Researcher: A binder at this site on the Actinomycetes TnpV protein faces a mixed chemical problem: greasy side chains lie among charged and polar ones on a largely helical surface.

The target is: MEGMTMNQFGADAEKHWKGIRAEEYALIEDPTRYFTELGERIAAEIERRTNEQERQQKAGQSEDFMANLAGLNNVAMTVRDDVMREMAFTEPGTTM

The starting 89-residue minibinder is: SLSEEEKRKHLLKLFNYINYNLDAPPEELDVEEGEEALKEVVEAYKDEPEKLRQVFEYAKSFVKNQEFEYPENKEKLLKILDAAEEALQ

This is the structural model for those sequences.
């Protein structure tokens, strides 16, 4: 028995599936395990993309360090939103 | 001997921690994780005290201005930030 607890990303994804993808949700054998593991994959992807996007946007940081801090935080928030949309909040019924 | 890239990774770790806790339940807020993230930032910027001061200024301002799903997380984060800042004195 593992002590892994569902993180917020997994909990949000589960809530979304229950509400919007109910038919797909009903097919999941062990929903708690499924969304616990999905939440961990989402967290890992957020970290991976955040590091990569920061590296690509690096370079000419502003001489205003406060502005640079705001920019880094914006990267963190944008990556989180993108990953959740792609990995958790996919829309149902679209076939292409 | 930290590069600018390594310093930014520490900042991103701190920001990811703060952003996660905007919506997380209070029992999931890991104080030790926050303290570690702040220690890493403090060490990374130990030779740049004005920048370090600006990190604390920005972080506290950001937390104060955000809407938290659980308002007690706002207070917990501010306490963590204040404690780390006081330890610099």
């Amino acid at each position: 028995m593992e002590g892994m607890t569902m993180n917020q990303f997994g909990a949000d994804a589960e809530k979304h599936w229950k509400g919007i993808r109910a038919e797909e949700y009903a097919l999941i054998e062990d929903p708690t395990r499924y969304f616990t593991e999905l939440g961990e994959r989402i967290a890992a992807e957020i970290e991976r993309r955040t590091n990569e996007q920061e590296r690509q946007q690096k370079a000419g940081q502003s001489e205003d360090f406060m502005a640079n801090l705001a920019g880094l935080n914006n990267v963190a928030m944008t990556v989180r939103d993108d990953v959740m949309r792609e990995m958790a909040f996919t829309e149902p019924g679209t076939t292409m | 001997s930290l590069s600018e890239e390594e310093k930014r990774k520490h900042l991103l770790k701190l920001f990811n921690y703060i952003n996660y806790n905007l919506d997380a339940p209070p029992e999931e807020l890991d104080v030790e994780e926050g303290e570690e993230a702040l220690k890493e930032v403090v060490e990374a910027y130990k030779d740049e005290p004005e920048k370090l001061r600006q990190v604390f200024e920005y972080a506290k301002s950001f937390v104060k201005n955000q809407e938290f799903e659980y308002p007690e997380n706002k207070e917990k984060l501010l306490k963590i930030l204040d404690a780390a800042e006081e330890a610099l004195q």

Modeller: All structures and binding outcomes here are computed, not measured. Each mutant is compared with the baseline, the best design so far, and only improvements carry forward. Residues are the binder's unless marked as the target's.

Researcher: How should R8K/D23R rank against the start?

Modeller: About level in predicted binding. In helix 1, lysine still touches target E54 and L72, losing the salt bridge but also a possible repulsion from target K58. These may offset each other. Position 23 stays peripheral.

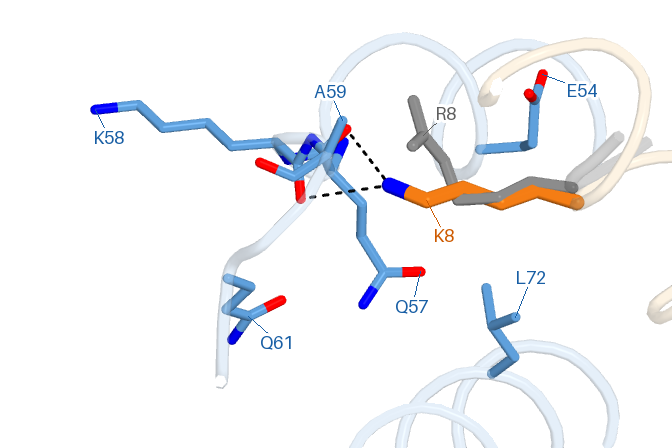
R8K near target E54, K58 and L72, with the old side chain gray, the new orange and target residues blue. Only one of the repeated predictions is pictured each time, with dashes for its possible hydrogen bonds; only those that persist from model to model count as bonds in the text.

Researcher: Is predicted binding diminished by N16R?

Modeller: No, it is enhanced, making this the baseline. The helix 1 asparagine only grazes target A76, whereas arginine lies against target T50 and forms a salt bridge with target E47. Its longer reach probably helps.

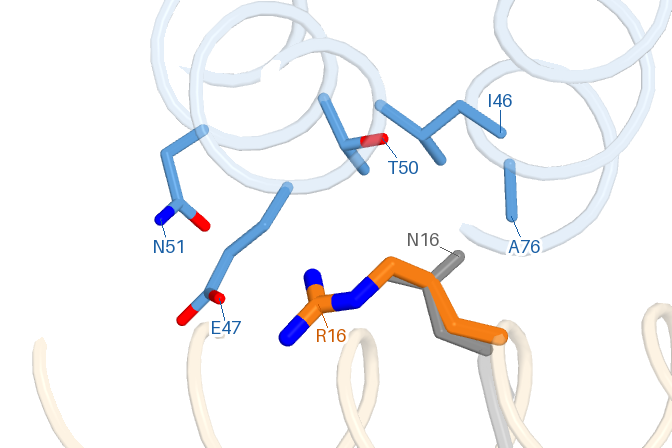
N16R with target E47, T50 and A76.

Researcher: Is the F62Y mutant expected to bind less well?

Modeller: Yes, less well. This helix 3 ring keeps target N73 but loses target M77, whose greasy side chain may suit a ring without a hydroxyl.

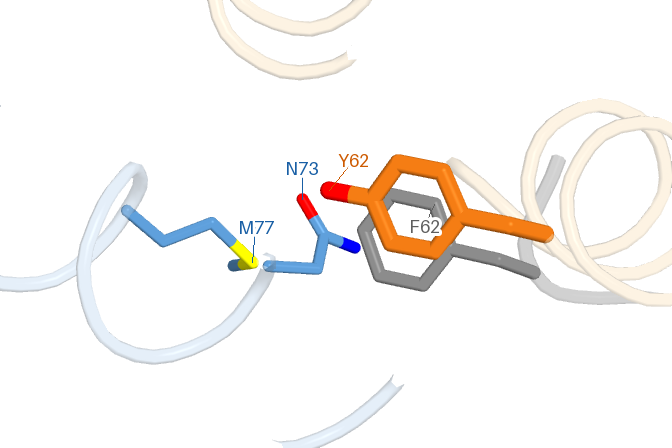
F62Y beside target N73 and M77.

Researcher: Does L22D hold on as well as the baseline?

Modeller: No, its predicted hold is weaker. Aspartate in helix 1 turns a glancing contact with target R80 into a salt bridge, but D23 loses its own bridge there. The neighbouring acids may simply compete.

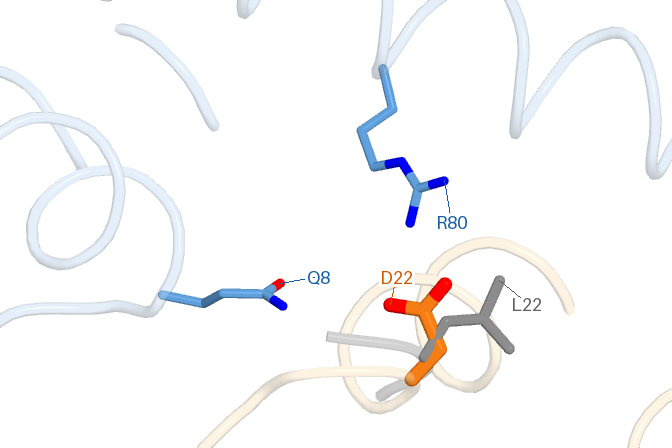
L22D with target Q8 and R80.

Researcher: Is the effect of F15P/N19K on predicted affinity positive, negative or null?

Modeller: Strongly negative. In the baseline, F15 rests on target L69, L72 and N73, and N19 hydrogen-bonds to that same asparagine. The mutant cannot be placed reliably, so its contacts are unknown. Proline may disrupt helix 1, but the mutations' effects cannot be separated.

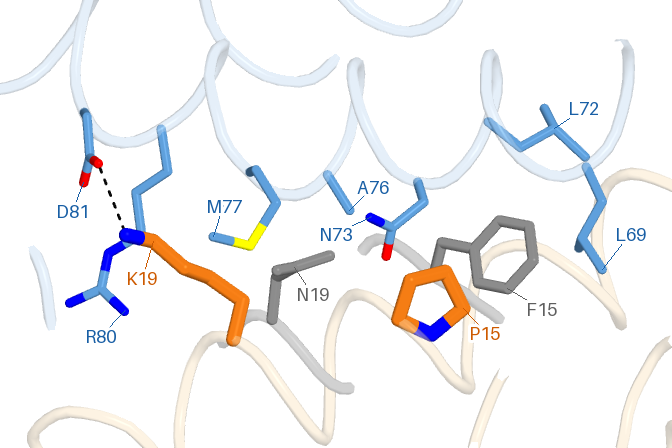
F15P/N19K with target L69, L72 and N73.

Researcher: Where should R16N/D23E rank?

Modeller: Below the baseline in predicted binding. Asparagine gives up target E47 and T50. Glutamate loses D23's backbone hydrogen bond with target Q8 and salt bridge to target R80, and approaches the like-charged target D12. Both mutations plausibly cost something.

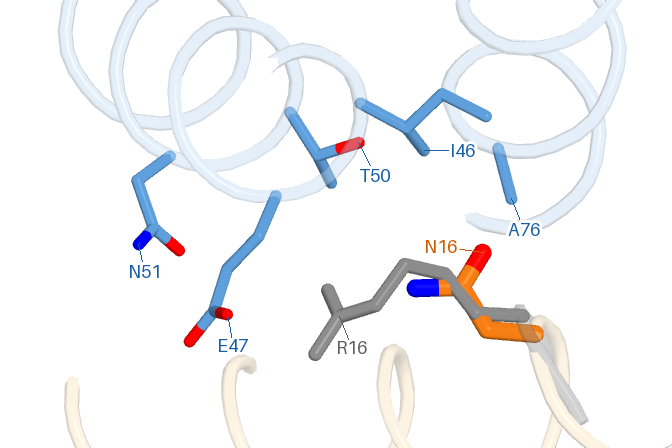
R16N with target E47, T50 and A76.

Researcher: Does R53K/A84V bind less well?

Modeller: No, it is predicted to bind better and becomes the baseline. Neither position, in helices 3 and 4 respectively, steadily touches the target before or after. R16 even loses its salt bridge, and E57 its contact with target M66, so the contacts do not explain the gain.

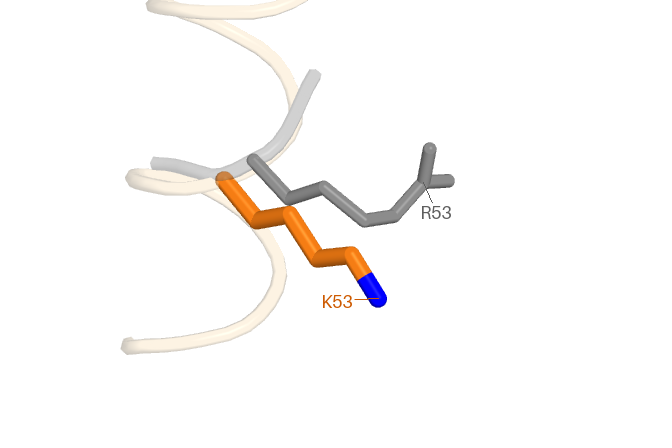
R53K, with no target residue near enough to draw.

Researcher: Does F15L/N19F keep the baseline's grip?

Modeller: No, its modelled grip is far weaker. Leucine no longer reaches target L69. Phenylalanine at 19 trades the hydrogen bond to target N73 for contact with target M77 and R80, while F62 loses that methionine. The new packing apparently cannot repay the losses, though either mutation could be responsible.

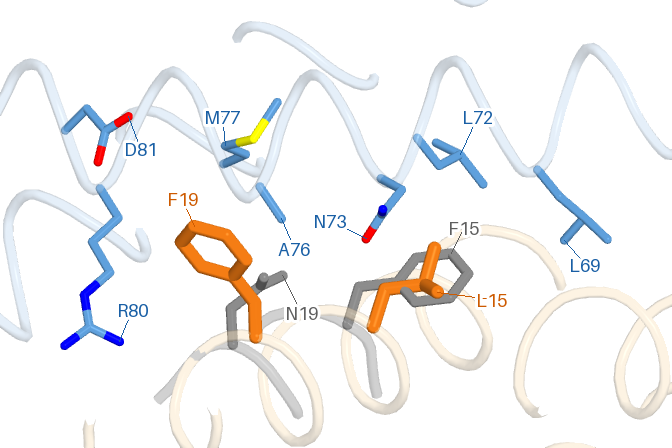
F15L/N19F with target L69, N73, M77 and R80.

Researcher: What effect does H10K/P25N have on predicted affinity?

Modeller: A positive one, so both mutations join the baseline. Position 10 in helix 1 has no lasting target contact either way, and loop residue 25 goes from resting on target Q8 to merely brushing it. These contacts leave the improvement unexplained.

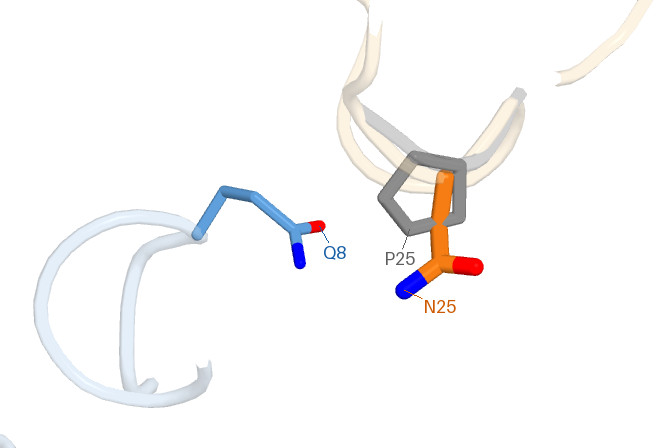
P25N beside target Q8.

Researcher: How does N19G/A87L rank?

Modeller: Roughly level in predicted binding, so the baseline stays. Glycine loses the hydrogen bond to target N73 but keeps a backbone one to target R80. Position 87 in helix 4 stays off the interface. N19's side chain thus seems dispensable, at least in this pairing.

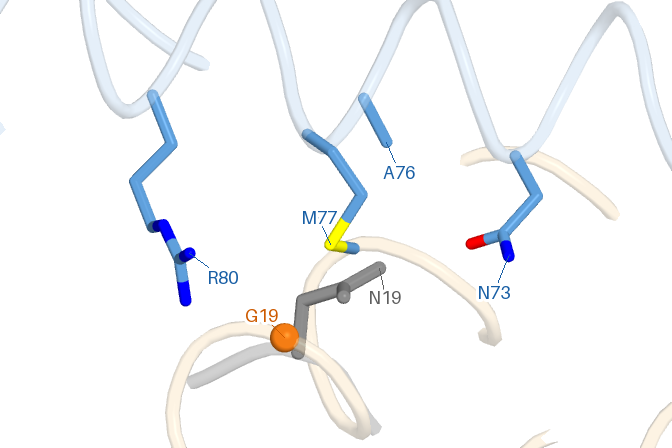
N19G with target N73 and R80.

Researcher: Does R8I diminish computed binding?

Modeller: Yes, it does. Isoleucine still touches target E54 and L72, but exchanges target G60 and Q61 for target A59 and cannot form the salt bridge. Since lysine is tolerated without that bridge, length and positive charge may matter more than the bridge itself.

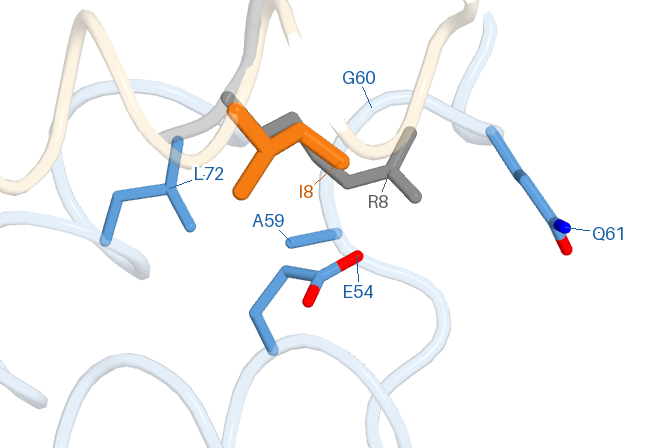
R8I with target E54, A59, G60, Q61 and L72.

Researcher: Is R16Y predicted to bind less well?

Modeller: Yes, far less well. Tyrosine keeps target I46 and the hydrogen bond to target T50, but leaves target E47 for target A76 and R80. R8 also loses packing against target E54, G60 and Q61, suggesting that the stiff ring shifts how helix 1 sits.

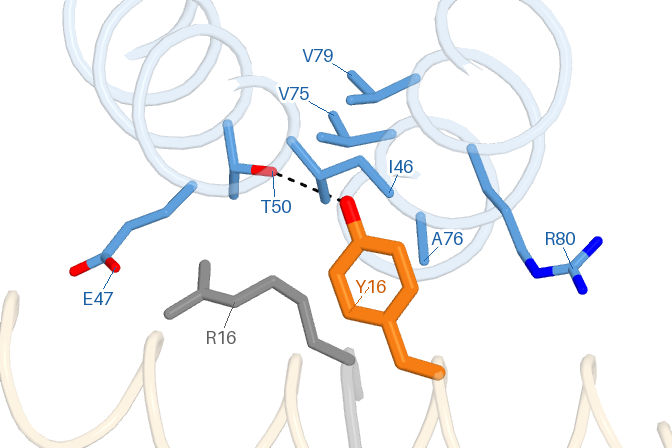
R16Y with target I46, E47, T50, A76 and R80.

Researcher: Does Y20H hold on as well as before?

Modeller: No, it is expected to hold far less well. Both rings, in helix 1, lie against target Q8 and F9, but tyrosine hydrogen-bonds specifically to that glutamine's backbone. Histidine also bonds to the glutamine, while R16 loses its bond to target T50. The shorter side chain may impose a poorer geometry.

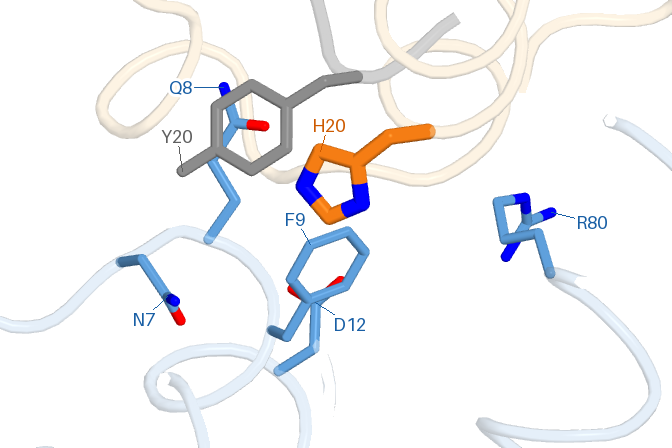
Y20H beside target Q8 and F9.

Researcher: Which way, if any, does F15H/R16T move predicted affinity?

Modeller: Sharply downward. Histidine replaces packing against target L69 with a hydrogen bond to its backbone. Threonine gives up target I46, E47 and T50 for a backbone hydrogen bond with target R80. These polar contacts seem poor substitutes, though neither mutation is isolated.

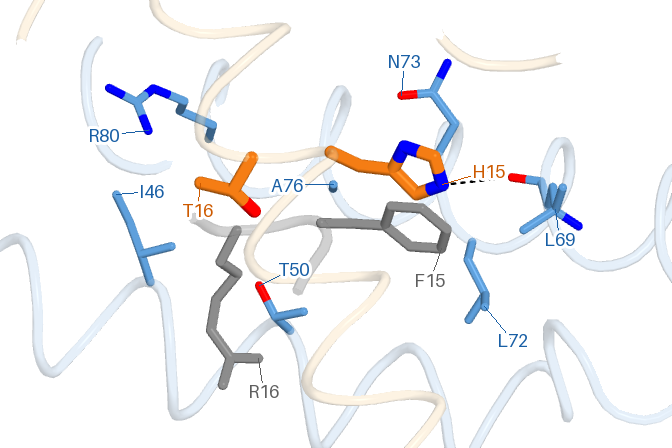
F15H/R16T with target I46, T50, L69 and R80.

Researcher: Where does R16N/L22Y rank?

Modeller: Far below the baseline in modelled binding. Asparagine only skims the surface arginine covers, tyrosine loses leucine's faint contact with target R80, and R8 leaves target G60 and Q61. Shortening residue 16 probably contributes, but L22Y may too.

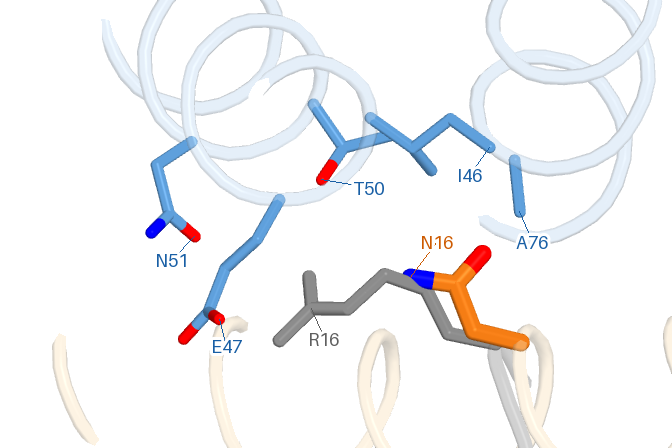
R16N with target I46, E47 and T50.

Researcher: Is L11R/Y58L expected to bind less well?

Modeller: Yes, much less well. In helix 1, arginine keeps target L69 and L72 and adds target F65, but brings charge to a greasy patch. In helix 3, leucine keeps target M66 and L69 but loses target A70 and N73, hydrogen bond included. Either mutation could account for the drop.

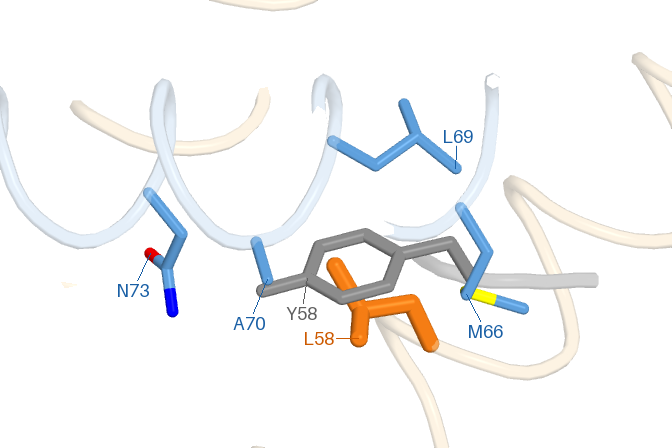
Y58L with target M66, L69, A70 and N73.

Researcher: Which design is best overall?

Modeller: The one carrying H10K/N16R/P25N/R53K/A84V. It is predicted to bind far better than the start, with a confidently modelled interface.

Its sequence is: SLSEEEKRKKLLKLFRYINYNLDANPEELDVEEGEEALKEVVEAYKDEPEKLKQVFEYAKSFVKNQEFEYPENKEKLLKILDAVEEALQ

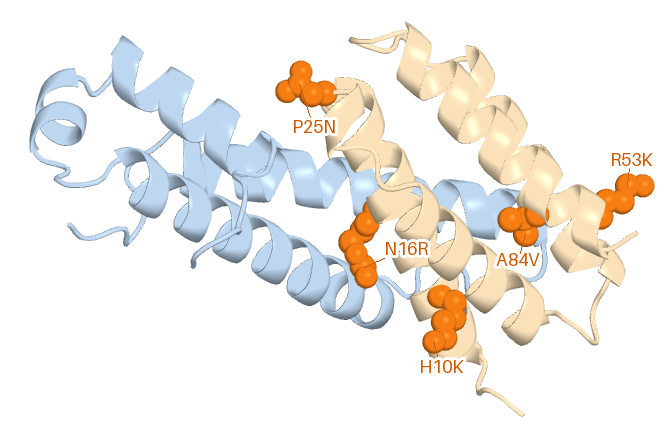
The final complex, target pale blue and binder pale orange, with side chains that differ from the start as orange spheres.

Researcher: What does this target want from a binder?

Modeller: The predictions favor hydrophobic cover from helices 1 and 3 along the target helix spanning F65 to M77. That means leucine at 11, phenylalanines at 15 and 62, and a tyrosine at 58 that hydrogen-bonds to target N73, although only position 62 is varied alone. Around this core they favor long, positive side chains at 8 and 16, near target E54 and E47 respectively, and tyrosine at 20 reaching the backbone of target Q8.

They disfavor proline within helix 1, smaller or more polar replacements for the core rings, short or aromatic residues at 16, and an acid at 22. Above all, they favor keeping the existing packing rather than trading it for a new hydrogen bond.